# A nanobody on ornithine carbamoyltransferase: the interface, residue by residue

Target, ornithine carbamoyltransferase from Actinomycetes (possibly one domain of it): MTRHFLRDDDLSPPEQAEILQLAAELKKDPLSHRPLEGPRGVAVIFDKTSTRTRFSFEMGIAQLGGHAVVVDARSTQLGRDETLGDTAKVLSRYVDAIVWRTFGQDRLTAMAAAATVPVVNALSDQFHPCQVLADLQTITERKGSLPGLKLSYFGDGANNMAHSLLLGGATAGIHVTIAAPGTFAPTTRCGSPPKGAPRPPARP

Starting binder, a nanobody of 116 residues: QVQLQESGGGLVQAGGSLRLSCVASGRTVSDLDDVWFRQAPGKERKFVAAIYDGDTDYAESVKGRFTISRDNAKNTVHLQMNSLKPEDTAVYYCHSEDDDTDFSYWGKGTQVTVSS

In silico complex, binder last:
């Protein structure tokens, strides 16, 4: 079964903890693990170019032994004259994973439905799951342990960071509170509420 | 701090046109990526169109019928919707994203209803 990473709760609590542990090891020795050796190809797609995100994935993939294929959305004609399903099928023949920064979460869902390789959300309107993993790593470095911590987010509760902090923080056992003006609270009127409403997970 | 306000929604017959506007206020922030989303009753929110750095992108269902544009002098984003269909009935949301911080802003939405 092909696994995707489109939103933060696509990872179970043990899987998230394992990824954070691996990230800590790679931070100390970036070449210690080479799961993409071969090299395995990874498509990195941007609807809009982001230098920071591009560097992060290109270098991260190289350090894991892989090869990043940076794909300009315009050169692949995503959303112009091709369906996302057709694009997903073509990319699945050439690469072992797809990383995509796009505007709509619904587009990531459509890509993942047709792809035969993992699809990773680099950023969407609803979720920013890779950034939250980085935030959790930083919190772990400062606090030592994640379960039982309390986190308050101040700002627009309907934005992608608030959604991902709710889901990713809850997966880590963090009590996440969104402190937003009432008109920007995570509600069905501003969009779908995040799945897995914020609550501490059961302690293992 | 930043507020987005949509206008121009309403009731229109199939085949008709509407022009939505989104005015940003409370802003001293540089260029934002501007996006229109829509949400039909009981459905998930879906991407409609985006404008960023002079480039545009459109959902397949609206290509050739909708046009997104921006007036930086007025801090306003427009969505020109032509050849409207009943399937275009939804609440339309303006969304802006700051490239540097990944922080985003949502409007309250404007109802568009296309009668058959």
């Amino acid at each position: 079964m092909t696994r995707h990473f489109l939103r933060d709760d696509d990872l179970s609590p043990p899987e998230q903890a394992e990824i954070l542990q691996l990230a800590a090891e790679l931070k100390k020795d970036p070449l210690s693990h080479r799961p993409l050796e071969g090299p395995r190809g990874v498509a990195v797609i941007f609807d809009k170019t982001s230098t920071r995100t591009r560097f992060s994935f290109e270098m991260g993939i190289a350090q894991l032994g892989g090869h990043a294929v940076v794909v300009d959305a315009r050169s692949t004609q995503l959303g112009r004259d091709e369906t996302l399903g057709d694009t997903a099928k073509v990319l699945s023949r050439y690469v072992d994973a797809i990383v995509w920064r796009t505007f709509g979460q619904d587009r990531l869902t459509a890509m993942a439905a047709a792809a035969t390789v993992p699809v990773v959300n680099a950023l969407s309107d609803q979720f920013h799951p890779c950034q939250v993993l980085a935030d959790l790593q930083t919190i772990t470095e400062r606090k030592g342990s994640l379960p039982g911590l309390k986190l308050s987010y101040f700002g627009d509760g309907a934005n992608n960071m608030a959604h991902s902090l709710l889901l990713g923080g809850a997966t880590a056992g963090i009590h996440v509170t969104i402190a937003a003006p009432g008109t920007f609270a995570p509600t069905t009127r501003c969009g779908s509420p995040p799945k897995g409403a914020p609550r501490p997970p059961a302690r293992p | 701090q930043v507020q987005l306000q949509e206008s121009g929604g309403g009731l229109v017959q199939a085949g008709g046109s509407l022009r939505l506007s989104c005015v940003a206020s409370g802003r001293t922030v540089s260029d934002l990526d501007d996006v229109w989303f829509r949400q039909a009753p009981g459905k998930e929110r879906k991407f409609v169109a985006a404008i960023y750095d002079g480039d545009t992108d459109y959902a397949e269902s609206v290509k050739g019928r909708f046009t997104i544009s921006r007036d930086n002098a007025k801090n306003t984003v427009h969505l020109q919707m032509n050849s409207l269909k009943p399937e275009d009935t939804a609440v339309y949301y303006c969304h802006s994203e700051d490239d540097d911080t990944d922080f985003s802003y949502w409007g309250k939405g404007t109802q568009v209803t296309v009668s058959s």

## The site and the starting interface

The target enzyme joins ornithine and carbamoyl phosphate to make citrulline. Every structure and every outcome described here is computed, not measured at the bench, so whether any of these designs really binds is unknown. Residues are counted sequentially along each chain, not by an antibody numbering scheme.

The site is mostly loops. At its center is the target's F103, an exposed aromatic ring. Around it lie basic residues (K48, R74, R80, R101, R107), two acids (D47, D125), and a polar stretch that includes N159 and N160. Both chains have an F103, so the text always says which is meant.

In the starting model, the binder's V35, F47, A50 and Y52 pack against the target's F103. Binder acids pair with target bases: D33, D53 and D99 with K48, D55 with R74, and D57 with R107. On the framework side, the binder's R45 forms a salt bridge with the target's D125.

## CDR1 and CDR3 around K48

Round 1 is D33A+D102N, one substitution in CDR1 and one in CDR3. Together they are predicted to be beneficial, and the double variant becomes the best design so far. D33 packs on the target's K48 and F103 and forms a salt bridge with K48; A33 keeps the packing but not the charge pair. D102 starts in a salt bridge with the target's R52, while N102 only grazes N159 and M161. Nearby, the binder's E97 now packs on the target's F103, but Y52 loses its hydrogen bond to the backbone of D47 and its packing on D47 and F103. On paper more contacts are lost than gained, so the contacts do not explain the result, and neither substitution can be credited alone.

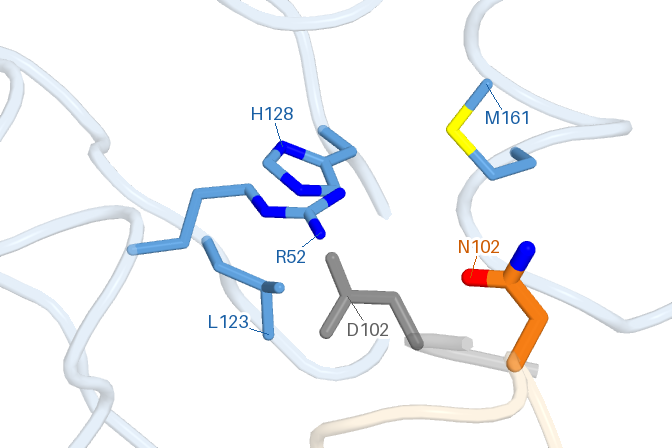
Close-up of D102N, with the old side chain in gray, the new one in orange, and the target's R52, L123, H128 and M161 in blue. Throughout, dashed lines are the polar contacts of just the one model drawn; a bond that most other predictions lack is treated as absent in the text.

Round 2 is A33S+A50T, which places a small hydroxyl-bearing side chain in CDR1 and another in CDR2. The pair is predicted to be deleterious, so A33 and A50 stay. Little in the contacts warns of this: S33 still packs on the target's K48 and F103 and adds a hydrogen bond to K48, T50 still packs on F103, and the backbone of E97 gains a hydrogen bond to K48. One possible reason is that both positions lie against an aromatic ring, where a plain methyl group may suit better than a hydroxyl.

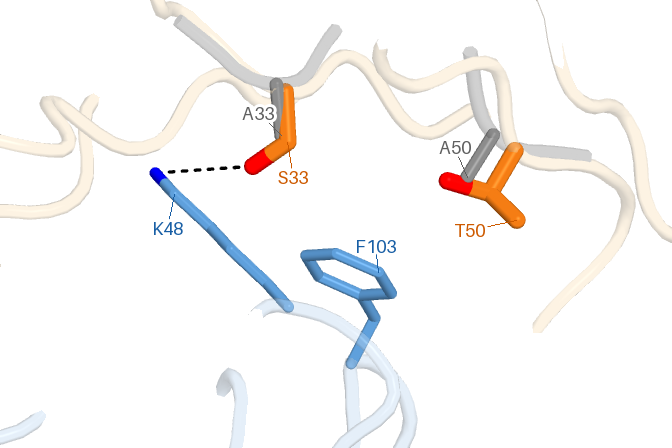
Close-up of A33S and A50T, with the target's K48 and F103.

## The CDR2 loop near R74

Round 3 is T56N, a swap of one polar side chain for another in CDR2. This substitution is computed to be unfavorable, and T56 is kept. Neither T56 nor N56 holds a steady contact with the target. The visible change is at the binder's Y52, which picks up packing on the target's D47 and F103 and gives up its packing on K48. That trade does not account for the loss, so any effect of N56 is probably indirect.

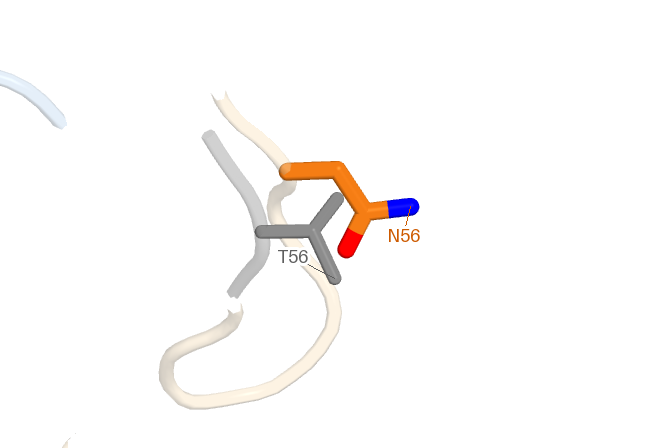
Close-up of T56N, where no target residue is close enough to be drawn.

Round 4 is D55S, which removes a negative charge from CDR2. It is predicted to be neutral, and the best design so far keeps D55. Both side chains pack on the target's R74. Elsewhere the binder's R45 gains a hydrogen bond to T187, while D99 loses its salt bridge with K48. The small side chain seems able to stand in for the acid here, perhaps because D55 is only packing on R74 in this model, not pairing with it.

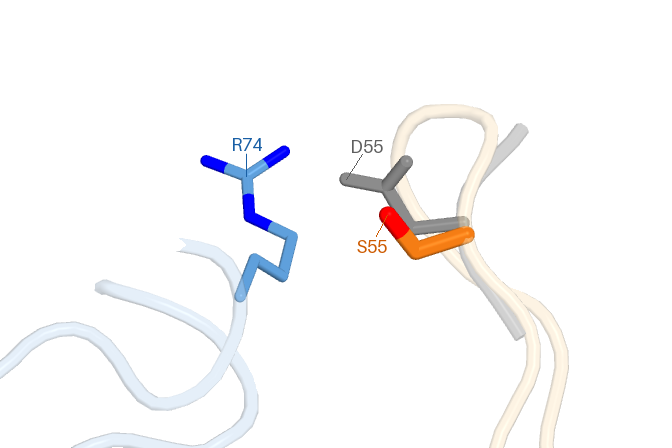
Close-up of D55S, with the target's R74.

Round 5 is A50D+Y52T+D55F, three substitutions across CDR2. The combination is a poorer predicted binder, and none of it is carried forward. D50 still packs on the target's F103 but now sits close to D47, another acid. T52 gives up the packing of Y52 on K48 and touches R74 instead, and F55 packs on both R74 and R80. Repulsion between D50 and D47 is a plausible cost, but the three changes came together and cannot be separated.

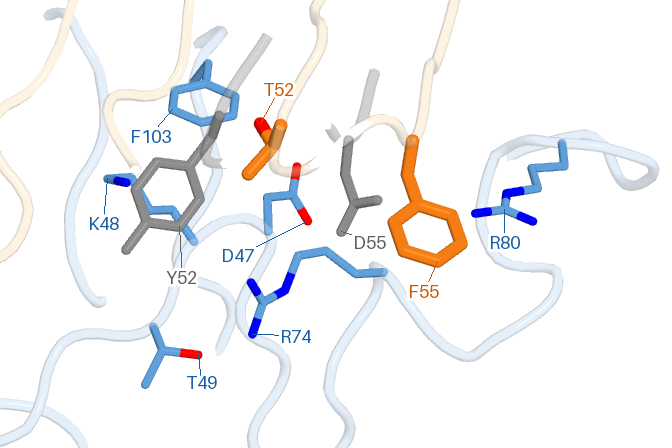
Close-up of Y52T and D55F, with the target's D47, K48, T49, R74, R80 and F103.

## From the end of CDR3 to the center of the site

Round 6 is S104Q, near the end of CDR3, where a short polar side chain becomes a longer one. The substitution is predicted to be beneficial and is carried forward. S104 makes only fleeting contact with the target's D156 and N159. The side chain of Q104 forms hydrogen bonds to the backbone of D125 and N160 and packs on both residues. In CDR2, D55 also gains a salt bridge with R80. As this is a single substitution, the gain can be assigned to it, and the likely reason is that the longer amide reaches polar backbone that serine cannot.

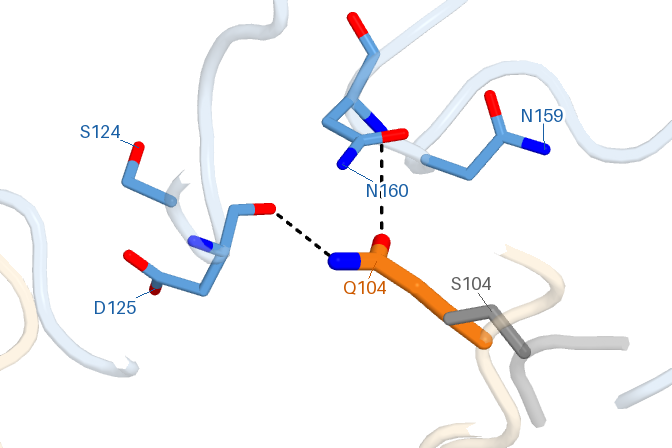
Close-up of S104Q, with the target's S124, D125, N159 and N160.

Round 7 is A50R+D55R, which puts two positive charges into CDR2. The pair is predicted to be strongly deleterious, and both positions revert. Before the change, A50 packs on the target's F103, while D55 packs on R74 and pairs with R80. Afterward the model offers no trustworthy placement, so there are no new contacts to read. An arginine at 55 would probably be repelled by R74 and R80, though R50 may contribute just as much.

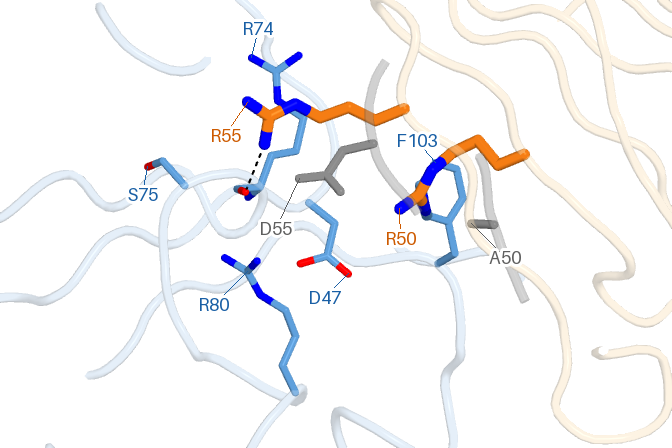
Close-up of D55R and A50R, with the target's D47, R74, S75, R80 and F103.

Round 8 is V35F, which enlarges a hydrophobic side chain in CDR1. It brings a large predicted loss, and V35 stays. Valine packs directly on the target's F103; with phenylalanine the modelled complex no longer settles into a reliable arrangement. The extra bulk is the likely problem, since the hydrophobic character is unchanged.

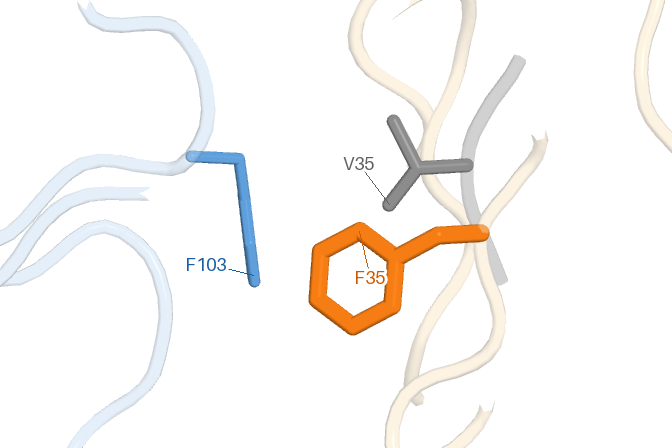
Close-up of V35F, with the target's F103.

## Along CDR3

Round 9 is D100E+F103L, two conservative changes in the binder's CDR3. Together they are predicted to be neutral, and the best design so far is unchanged. Neither position holds a steady contact with the target before or after. The one recorded shift is in CDR2, where D55 pairs with R74 instead of R80. With the surface-facing contacts so little altered, a flat result is unsurprising.

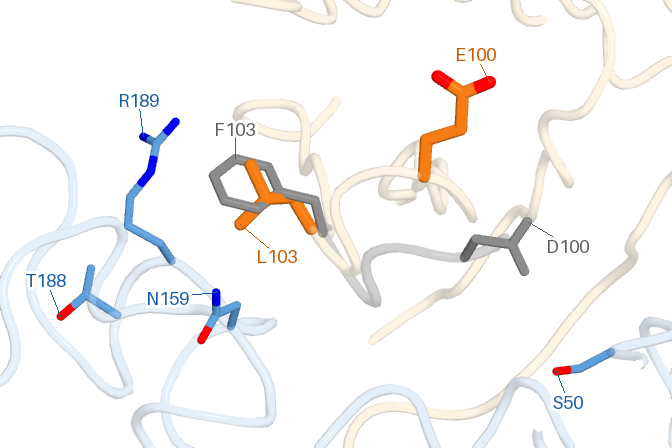
Close-up of F103L and D100E, with the target's S50, N159, T188 and R189.

Round 10 is E97H+F103D+Q104E, again all in the binder's CDR3. Predicted affinity is much lower, and all three are dropped. In the best design so far, E97 forms a salt bridge with the target's R101 and packs on its F103, Q104 holds the backbone of D125 and N160, and the binder's own F103 has no steady contact. The variant yields no dependable pose. Weakening the negative charge opposite R101 is one plausible cause, but the three changes cannot be told apart.

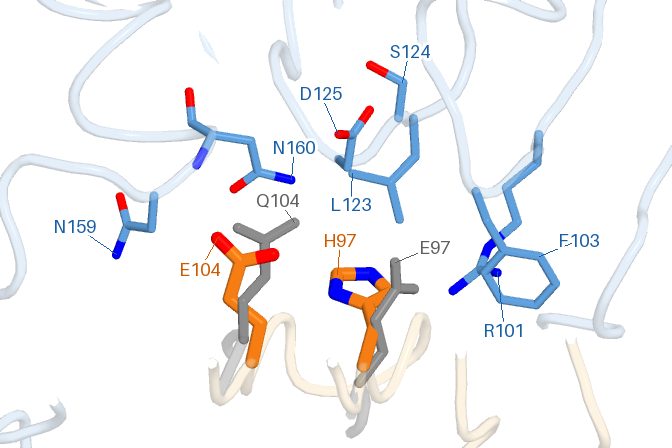
Close-up of Q104E and E97H, laid onto the earlier design's pose, with the target's R101, F103, L123, S124, D125, N159 and N160.

Round 11 is N102T, a small polar swap in CDR3. It is computed to make no real difference, and N102 remains. Asparagine packs on the target's L123, whereas threonine has no steady contact. The packing on L123 therefore appears to be worth little by itself.

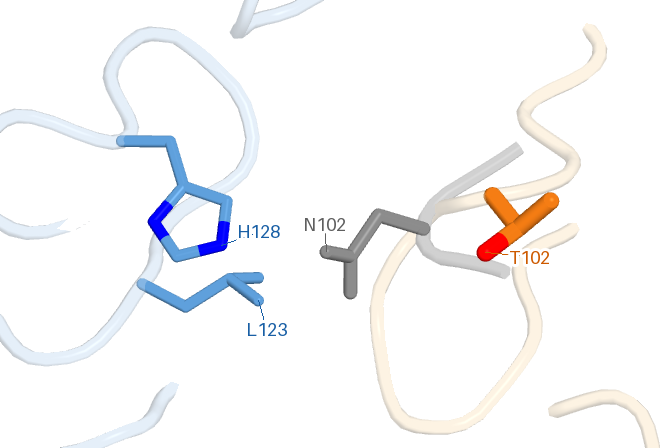
Close-up of N102T, with the target's L123 and H128.

## The V35 position and the loops around it

Round 12 is V35G, which removes the side chain from the CDR1 position that faces the target's F103. The substitution is predicted to be strongly deleterious, and valine is kept. G35 has no steady contact with the target. The neighbors rearrange: F47 packs on G104, D53 gains a hydrogen bond to T49, and the backbone of D100 gains one to R52. Against that, Y52 loses packing on R74, D53 loses its salt bridge with R74, and E97 no longer packs on the target's F103. The simplest inference is that the aromatic ring needs a side chain against it here.

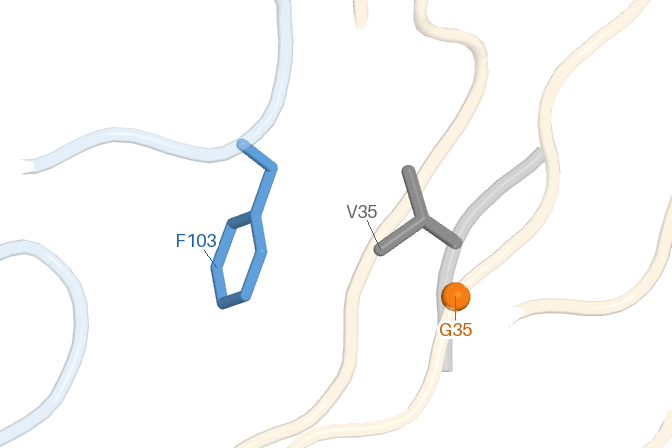
Close-up of V35G, with the target's F103.

Round 13 is D53G+N102D+F103Y, one substitution in CDR2 and two in CDR3. The trio is a better predicted binder and becomes the best design so far. G53 gives up the salt bridge that D53 makes with R74, and D55 loses its pairing with R80. In return, D102 forms salt bridges with both K48 and R101 while still packing on L123. Y103 only brushes D156. The whole pose shifts as well. An acid between two bases is a reasonable explanation, but no round isolates it from the other two changes.

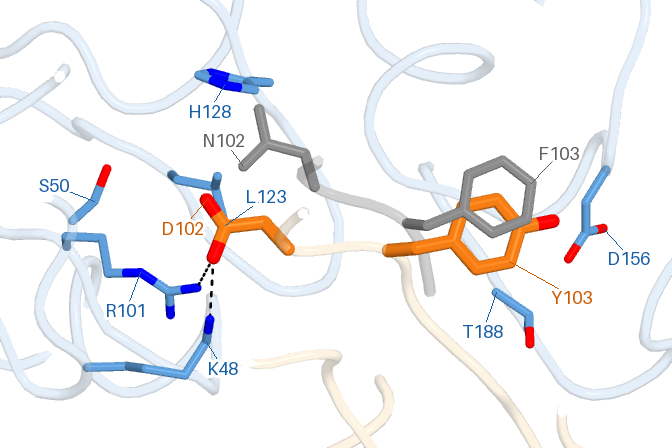
Close-up of N102D and F103Y, with the target's K48, S50, R101, L123, H128, D156 and T188.

## Back to K48 and F103

Round 14 is D98S, which removes another acid from CDR3. It is predicted to be neutral, and D98 is retained. The residue's contact is a hydrogen bond from its own backbone to the target's K48, and S98 makes the same one. Because the side chain is not what holds K48, changing it probably matters little.

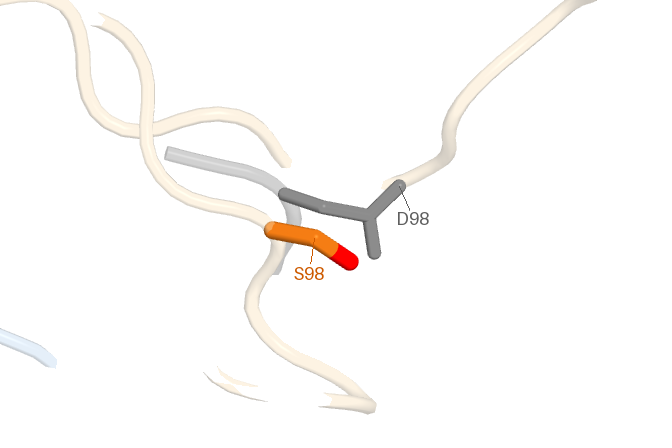
Close-up of D98S, where no target residue is close enough to be drawn.

Round 15 is A33W, which puts a large aromatic side chain in CDR1. The predicted loss is large, and A33 stays. W33 touches more of the target than alanine does, packing on D47 and R74 as well as K48 and F103. But the pose shifts: Y52 loses its packing on K48, and E97 trades its packing on the target's F103 for a salt bridge with K48. The likely reason is size, with the bulky ring disturbing the fit around it.

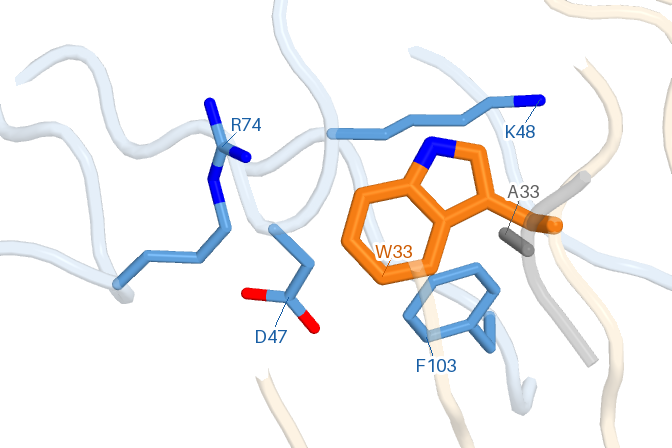
Close-up of A33W, with the target's D47, K48, R74 and F103.

Round 16 is V35A+E97L+D102H, one substitution in CDR1 and two in CDR3. The combination is computed to be strongly unfavorable, and nothing is carried forward. In the best design so far, V35 packs on the target's F103, E97 packs on K48 and F103 and pairs with R101, and D102 pairs with K48 and R101. The variant has no pose that can be relied on. Giving up two acids that face basic residues is a plausible cause, although the smaller side chain at 35 may add to it.

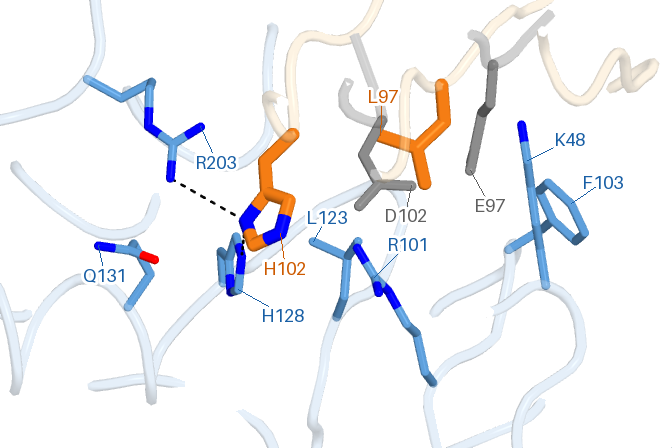
Close-up of D102H and E97L, with the target's K48, R101, F103, L123, H128, Q131 and R203.

## The final complex

The best design overall is the one from round 13. It differs from the start by D33A, D53G, F103Y and S104Q; position 102 is aspartate again, but now modelled against K48 and R101 instead of R52. Its predicted affinity is much higher than that of the starting design, and its modelled interface is confident.

Final binder: QVQLQESGGGLVQAGGSLRLSCVASGRTVSDLADVWFRQAPGKERKFVAAIYGGDTDYAESVKGRFTISRDNAKNTVHLQMNSLKPEDTAVYYCHSEDDDTDYQYWGKGTQVTVSS

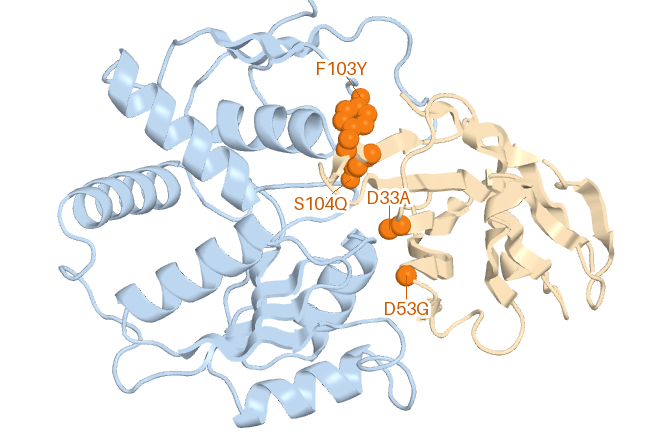
The whole final complex, with the target in pale blue, the binder in pale orange, and the side chains that differ from the start as orange spheres.

## What this target wants from a binder

The predictions favor a compact hydrophobic surface against the target's F103. Position 35 is the clearest case: valine is preferred, and both a larger ring and no side chain at all are strongly unfavorable. Position 33 favors alanine. Tryptophan there is strongly unfavorable, while the evidence on aspartate and serine comes only from pairs. Alanine also looks best at position 50, since threonine, aspartate and arginine all appear in losing combinations, though never alone.

Around that center, the target's bases call for well-placed acids. E97 faces R101, and D102 faces K48 and R101; combinations that replace them with histidine or leucine fare badly. Not every acid matters, however. D55S and D98S are neutral, and D53 is lost in a winning combination. At position 55, the result to remember is that serine is tolerated, while arginine, beside R74 and R80, is a predicted risk.

At position 104, the predictions favor a side chain long enough to hydrogen-bond with the backbone of D125 and N160. Glutamine does this, and its advantage over serine is isolated. T56 is best left alone, even though the contacts do not show why.

The framework contributes too, with R45 against D125, F47 against F103 and R107, and D57 against R107. None of these was varied, so their importance is inferred from the model alone. The things to avoid are bulk at positions 33 and 35, positive charge near R74 and R80, and the assumption that more contacts mean a better predicted binder.